User: What surface does this nanobody cover on its target, a bacterial Cro/CI family transcriptional regulator?

Target: MNEIVRSRLGELLSQRAISKGLGITPQAVNQWFSKSVIPPRFVLQLCELTGWKVIPHEIRPDLYPSTDDGLPETLRGTSHAEQSEV

Starting nanobody: QVQLVESGGGLVQTGGSLRLSCAASGRTSDILEAGWFRQAPGKEREFVSSIFWHGGRTFYANSVKGRFTISRDNAKNTVYLQMNSLKAEDTAVYYCAADSLPSDNDEFGDDADYWGQGTQVTVSS

Folding the sequences together gives this model.
Amino acid sequence: MNEIVRSRLGELLSQRAISKGLGITPQAVNQWFSKSVIPPRFVLQLCELTGWKVIPHEIRPDLYPSTDDGLPETLRGTSHAEQSEV
Amino acid sequence: QVQLVESGGGLVQTGGSLRLSCAASGRTSDILEAGWFRQAPGKEREFVSSIFWHGGRTFYANSVKGRFTISRDNAKNTVYLQMNSLKAEDTAVYYCAADSLPSDNDEFGDDADYWGQGTQVTVSS
Repeated sequence: MNEIVRSRLGELLSQRAISKGLGITPQAVNQWFSKSVIPPRFVLQLCELTGWKVIPHEIRPDLYPSTDDGLPETLRGTSHAEQSEV
Repeated sequence: QVQLVESGGGLVQTGGSLRLSCAASGRTSDILEAGWFRQAPGKEREFVSSIFWHGGRTFYANSVKGRFTISRDNAKNTVYLQMNSLKAEDTAVYYCAADSLPSDNDEFGDDADYWGQGTQVTVSS
């Protein structure tokens, strides 16, 4: 994930809140931020934890090449550009 | 702004069951964690249970583990506390509470962002 996305994610959720919400050790979460890489199996869970304010395309565009990829059906067709621009 | 309204309190016998509800309204998509605290007369308010609004991971105080179950209904923006095997020491006012995004504090506690009015639970022998 790029620096802008990493910064937005850190503003929404502390690393401790991510650790608690996902049941992942604080050390593992710290490595995610140090490397700016979210493991594939946690991308959707992390996005869900943010209430989809951060989407899979923003975190792993290599795995989710379209803005709707990985989104729940209730959010598909709601342009993420509307969320991102605000 | 999130508003929380509790319901489901009442009088129940020891060993009985009760289900509390907490209906959330307003900017409910901003909720990170929601749950329940309780306060018995003359005691400090204590944590009972919580659930992450998204993802649904749950937490329980040791005194209620195995007896209480927290859950969330996504369609109704409502959190439930199913209380089974009730004891006299469960008698308290039960408060619904929520923390919102962005996460300013890492702990769900007495400084939660939003609180309900409370609902009385009385367990009699």

Reply: It covers a mostly helical patch where target L12, L13 and L49 lie among charged R16, K20, E48 and K53. The binder's CDR1 reaches target L13, K20, L49 and K53, CDR2 lies over G21 and L49, and CDR3 runs along L12, L13 and R16. Numbering is sequential along each chain, with no antibody scheme. Every structure and binding effect here is computed, not measured.

User: What do S100P and L101Y in CDR3 do?

Reply: Predicted binding is improved, and this becomes the working design. Y101 keeps leucine's contacts with target L12, L13, T50 and K53, adds L49, and hydrogen-bonds to the backbones of L49 and G51. Target K53 trades a salt bridge with binder D30 for a bond to the S29 backbone. Position 100 has no steady contact either way. Tyrosine's ring and hydroxyl plausibly help, though proline may contribute by shaping the loop.

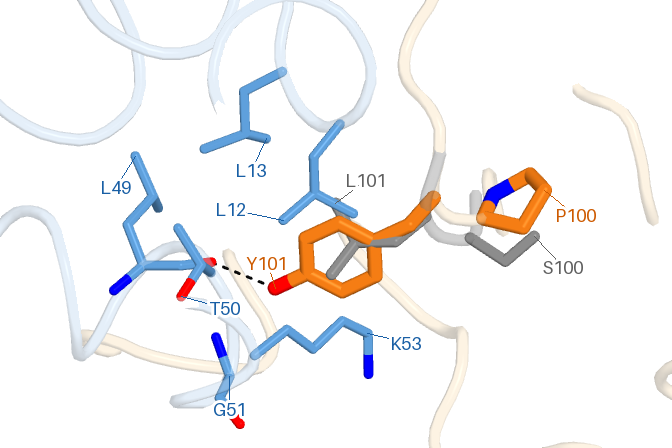
L101Y and S100P near target L12, L13, L49 and G51, with old side chains gray, new ones orange and target residues blue. Throughout, dashed lines are the polar contacts of just the one model drawn; the text goes by what most predictions agree on, which may be fewer bonds.

User: How about G55K with Y101Q?

Reply: That design is far less likely to bind, by the model. It has no reliable placement, so its contacts are unknown. Losing the tyrosine ring may matter, but so may adding a long lysine near target E48.

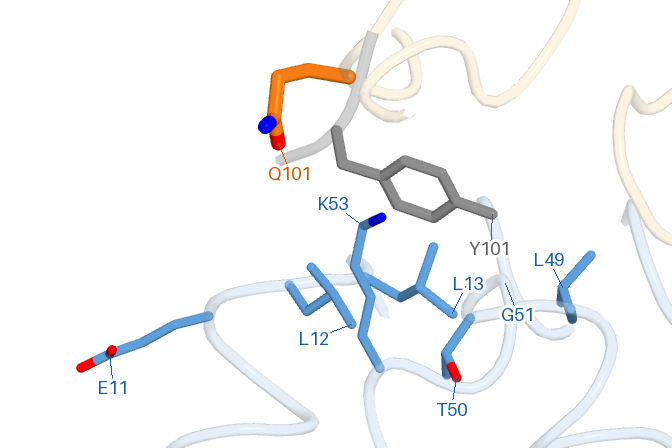
Y101Q laid onto the earlier pose, near target L13, L49 and K53.

User: And F52P in CDR2?

Reply: Predicted affinity falls sharply. F52 rests against target K20, G21 and L49, whereas the proline variant finds no dependable pose. Proline probably cannot cover that surface and may distort the binder's backbone.

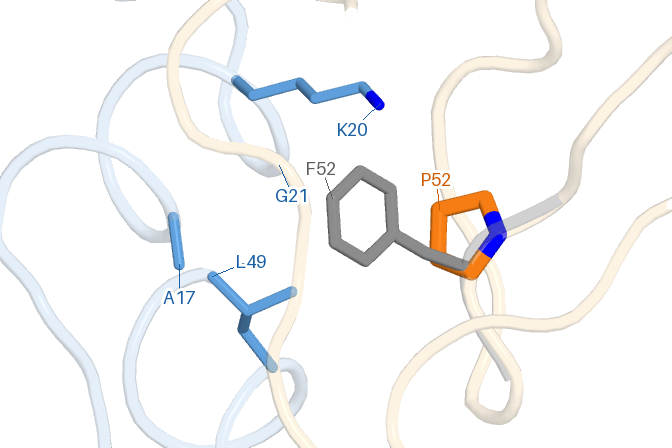
F52P laid onto the earlier pose, beside target K20, G21 and L49.

User: What happens with L32V in CDR1?

Reply: It scores far below the working design. Valine still touches target L13, but binder Y101 loses its contacts with target T50, G51 and K53. The longer leucine may help hold the tyrosine in place.

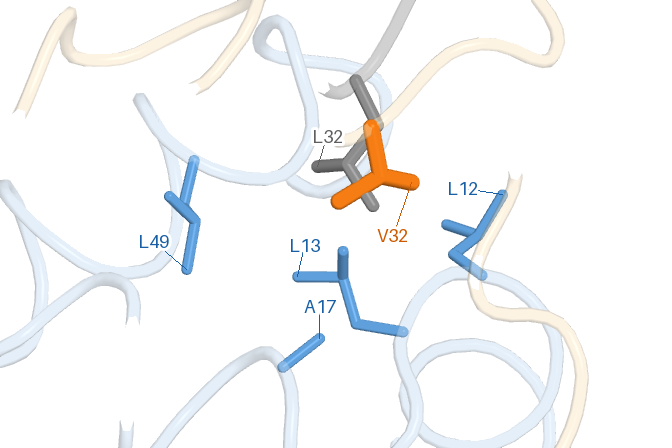
L32V beside target L12, L13, A17 and L49.

User: What about G55V and D106Q?

Reply: The pair is predicted to bind better and joins the working design. Glycine only grazes target E48, while valine nestles against E48 and L49, although binder H54 loses contact with L49. Neither residue at 106 has a steady partner here. Added nonpolar contact is a reasonable explanation, but the substitutions are not separated.

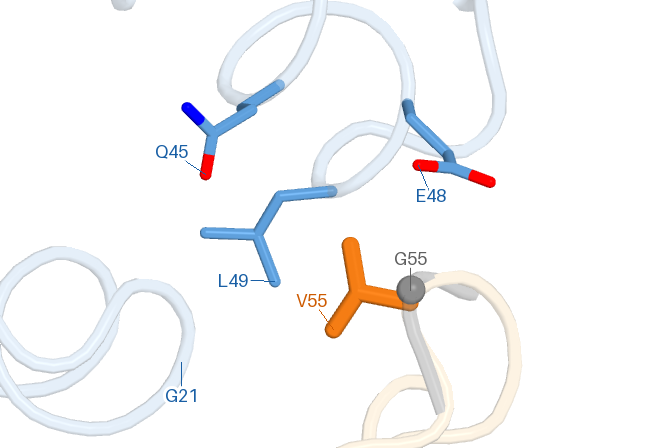
G55V beside target Q45, E48 and L49.

User: R57F together with N105Y?

Reply: Predicted binding is greatly reduced. F57 lies along target G21, L22 and G23 but lacks arginine's hydrogen bond to the K20 backbone. Y105 gains contacts with target S14, A17 and K20, while binder Y101 and S103 lose theirs with L49 and S14, respectively. The new contacts apparently fail to repay the losses.

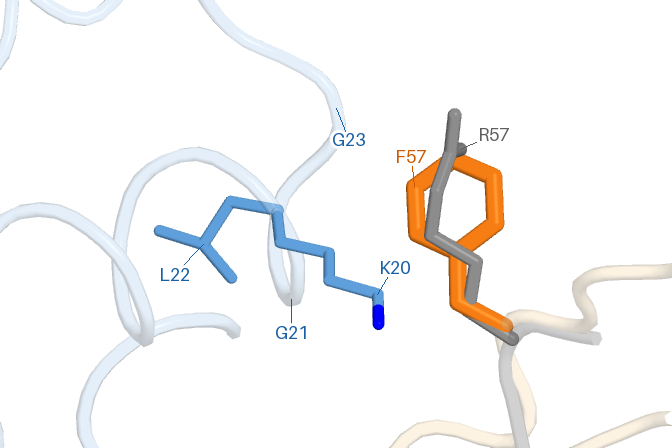
R57F beside target K20, G21, L22 and G23.

User: How does Y101G with P102A fare?

Reply: It is predicted to bind much worse. G101 merely brushes target L12, A102 loses proline's contact there, and binder S103 lets go of target L12, L13 and S14. The pair seems to unseat this stretch of CDR3.

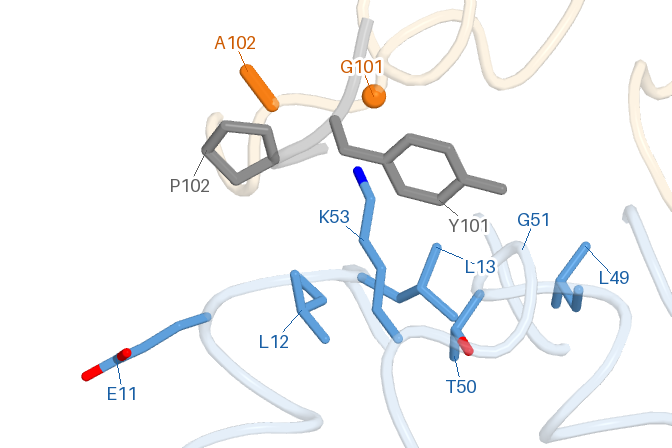
Y101G and P102A near target L12, L13, L49 and K53.

User: And Y101Q with S103D?

Reply: Predicted affinity falls. D103 adds a salt bridge to target R16, and Q101 hydrogen-bonds to K53. However, glutamine gives up tyrosine's packing against target L12 and L49 and its backbone hydrogen bonds, which may outweigh those gains.

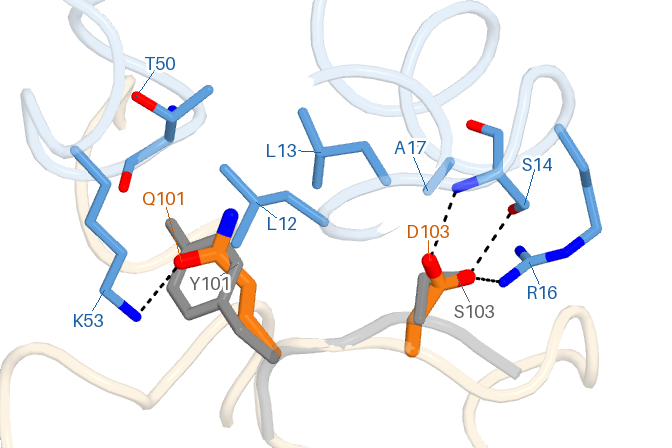
Y101Q and S103D near target L13, S14, R16 and K53.

User: What do F52N and E107Q give?

Reply: A design scoring far below the working one, with no trustworthy pose. A small polar group replaces the ring over target G21 and L49, and a negative charge disappears near R16. Either could hurt.

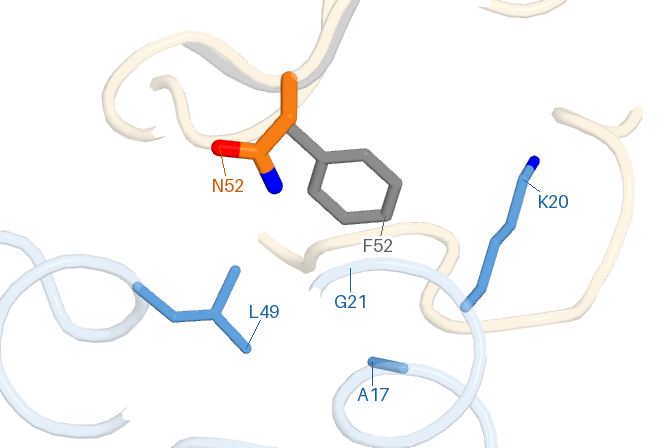
F52N laid onto the earlier pose, beside target K20, G21 and L49.

User: E107G and F108K?

Reply: Predicted binding is reduced. The old residues only skim target R16 and K20, and the new ones hold no steady contact. Binder Y101 loses target L49, and S103 loses L12 and L13, suggesting an indirect effect through loop shape.

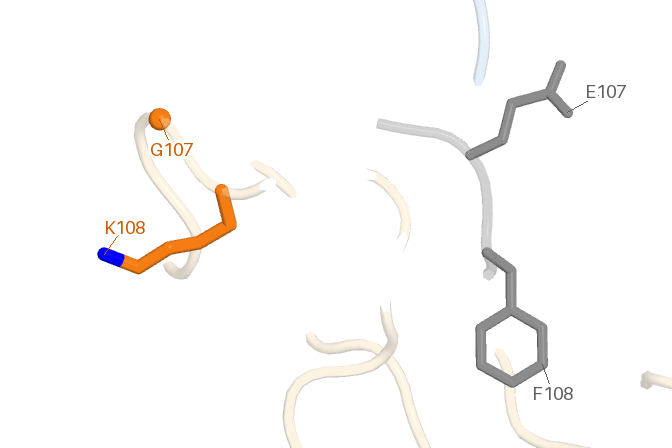
E107G and F108K, with the old binder laid onto the new pose.

User: What does L32Y do?

Reply: By the model, it makes binding far less likely. No convincing pose emerges. Leucine sits against target L13, where a larger ring with a polar tip may not fit.

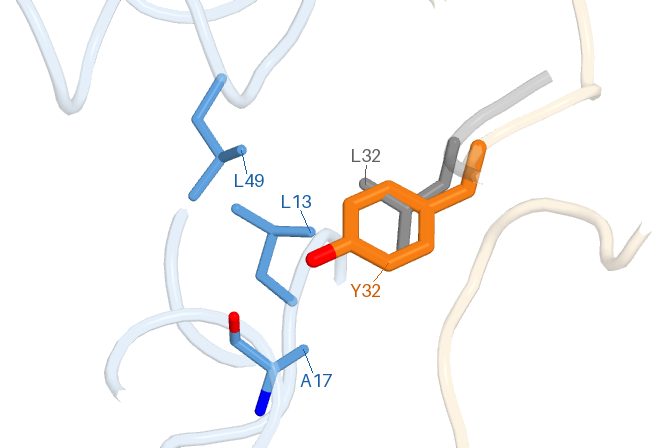
L32Y beside target L13, A17 and L49.

User: How about N105L with E107W?

Reply: Predicted affinity falls steeply. Both original residues lightly touch target R16, and the variant cannot be placed with confidence. Hydrophobic replacements may suit this polar edge poorly, but such faint contacts do not explain the size of the drop.

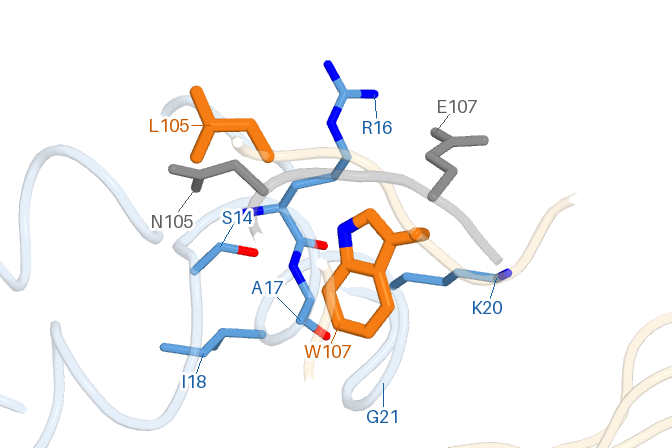
N105L and E107W laid onto the earlier pose, near target S14, R16 and K20.

User: E33S with Y101R?

Reply: This design is predicted to bind far worse, and its pose is uncertain. It removes the salt bridge between binder E33 and target K20, and replaces tyrosine with a positive charge near target K53. Both are plausible costs.

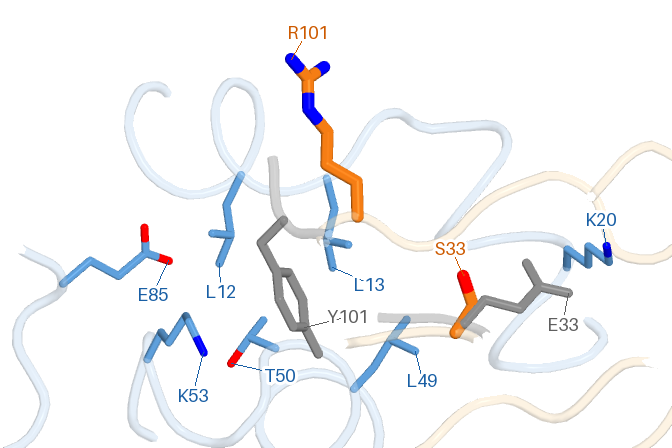
E33S and Y101R laid onto the earlier pose, near target K20, L49 and K53.

User: And E33T alone?

Reply: Predicted binding is greatly reduced, again without a reliable pose. This substitution isolates position 33. Short, neutral threonine cannot form the salt bridge to target K20, which suggests that the charge pair matters.

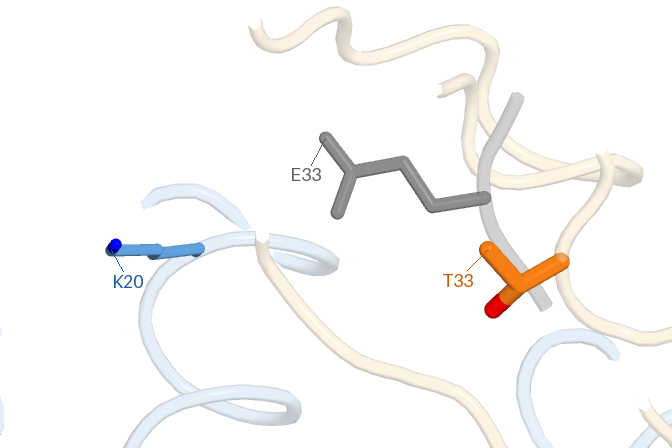
E33T beside target K20.

User: What about L32F?

Reply: It scores far below the working design. Phenylalanine keeps target L13 and adds A17 and L49, but binder Y101 loses L49, and S103 loses L13 and S14. With valine and tyrosine also faring poorly, position 32 appears to need leucine's particular size and shape.

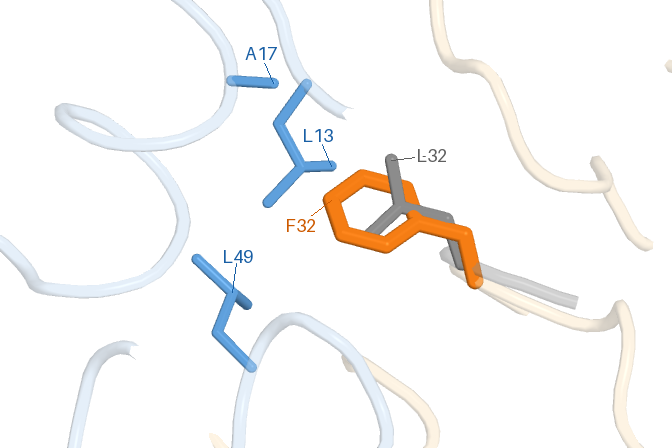
L32F beside target L13, A17 and L49.

User: R27S and Y101V?

Reply: The pair is predicted to bind worse. Valine still meets target L12, L13 and K53, but loses L49, T50 and the backbone hydrogen bonds. S27 gives up only a glancing contact with target V86, so position 101 is the likelier cause.

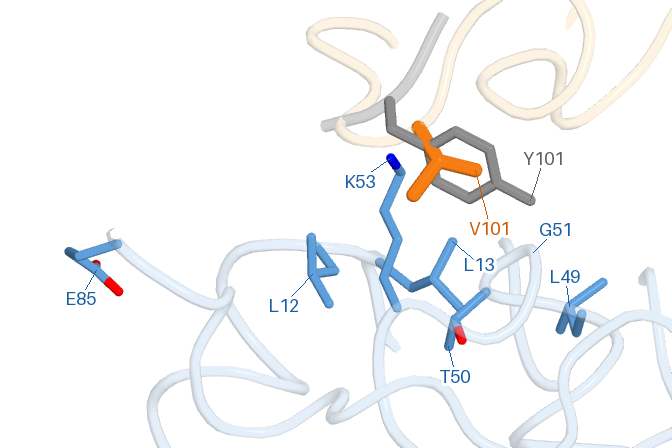
Y101V near target L12, L13, L49 and K53.

User: What happens with P102G?

Reply: Predicted affinity rises, and the substitution enters the working design. Proline leans on target L12, whereas glycine forms a backbone-to-backbone hydrogen bond with it. Binder S103 releases target L12, L13 and S14, while Q106 now bonds to the L12 and S14 backbones and touches A17. Glycine has flexibility and a backbone NH that proline lacks, which probably let the loop resettle.

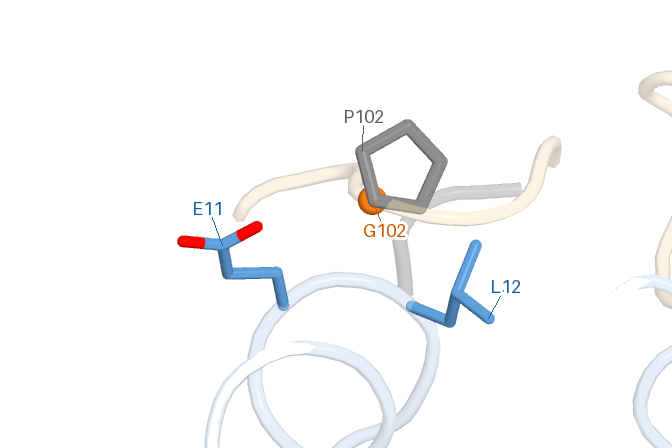
P102G beside target E11 and L12.

User: S29W with F52L?

Reply: That design is less likely to bind, by the model. W29 keeps the backbone hydrogen bond to target K53. L52 retains target G21 but loses K20 and L49, suggesting that leucine cannot match the ring's breadth.

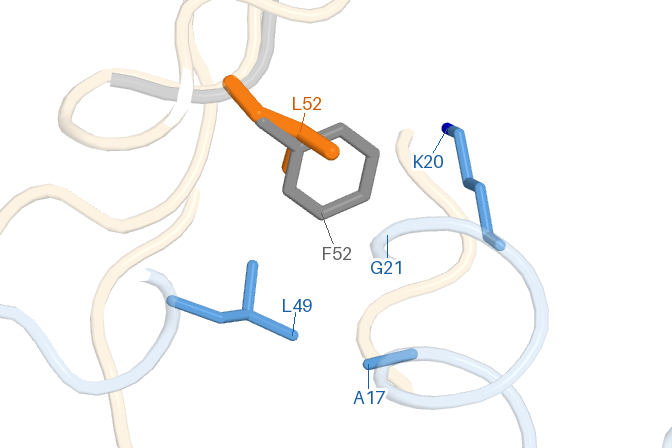
F52L beside target K20, G21 and L49.

User: And Q106D with E107D?

Reply: Predicted binding is essentially unchanged, so the working design stays. D106 trades glutamine's contacts for a backbone hydrogen bond to target R16. D107 keeps the R16 salt bridge that E107 now makes and adds one to target K20. Gains and losses may cancel.

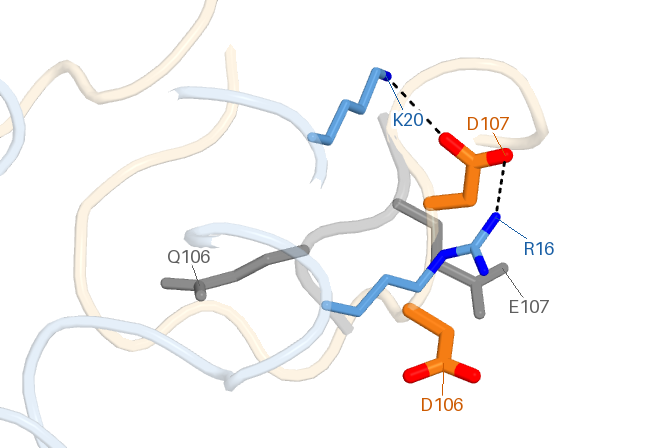
Q106D and E107D near target R16 and K20, with the old binder laid onto the new pose.

User: Which design is best overall?

Reply: The one carrying G55V, S100P, L101Y, P102G and D106Q. It is predicted to bind far better than the start, with a confidently modelled interface.

Final nanobody: QVQLVESGGGLVQTGGSLRLSCAASGRTSDILEAGWFRQAPGKEREFVSSIFWHVGRTFYANSVKGRFTISRDNAKNTVYLQMNSLKAEDTAVYYCAADPYGSDNQEFGDDADYWGQGTQVTVSS

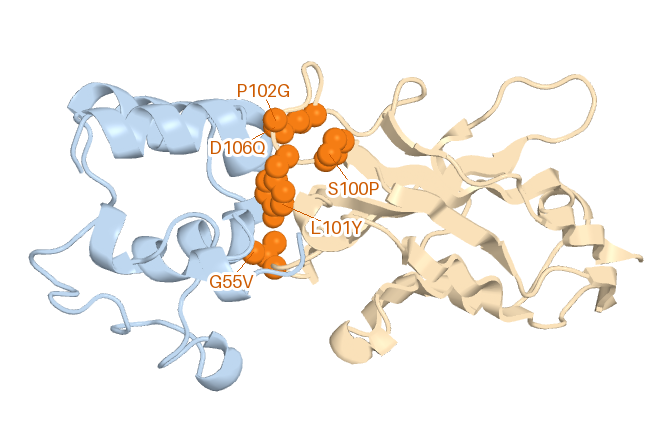
The final complex, with the target pale blue, the binder pale orange and side chains that differ from the start as orange spheres.

User: What does this target want from a binder?

Reply: The predictions favor well-fitted cover for its leucines, with polar partners around them. On the binder, that means tyrosine at 101 for packing and bonds to the target backbone, leucine at 32 against target L13, and an aromatic ring at 52 across target K20, G21 and L49. They also favor an acid at 33 for target K20 and flexible glycine at 102. Valine at 55, arginine at 57, glutamine at 106 and an acid at 107 fit too, though their evidence comes from paired substitutions.

The predictions argue against resizing 32, neutralizing 33, removing the rings at 52 or 101, and adding bulky groups whose new contacts displace existing ones.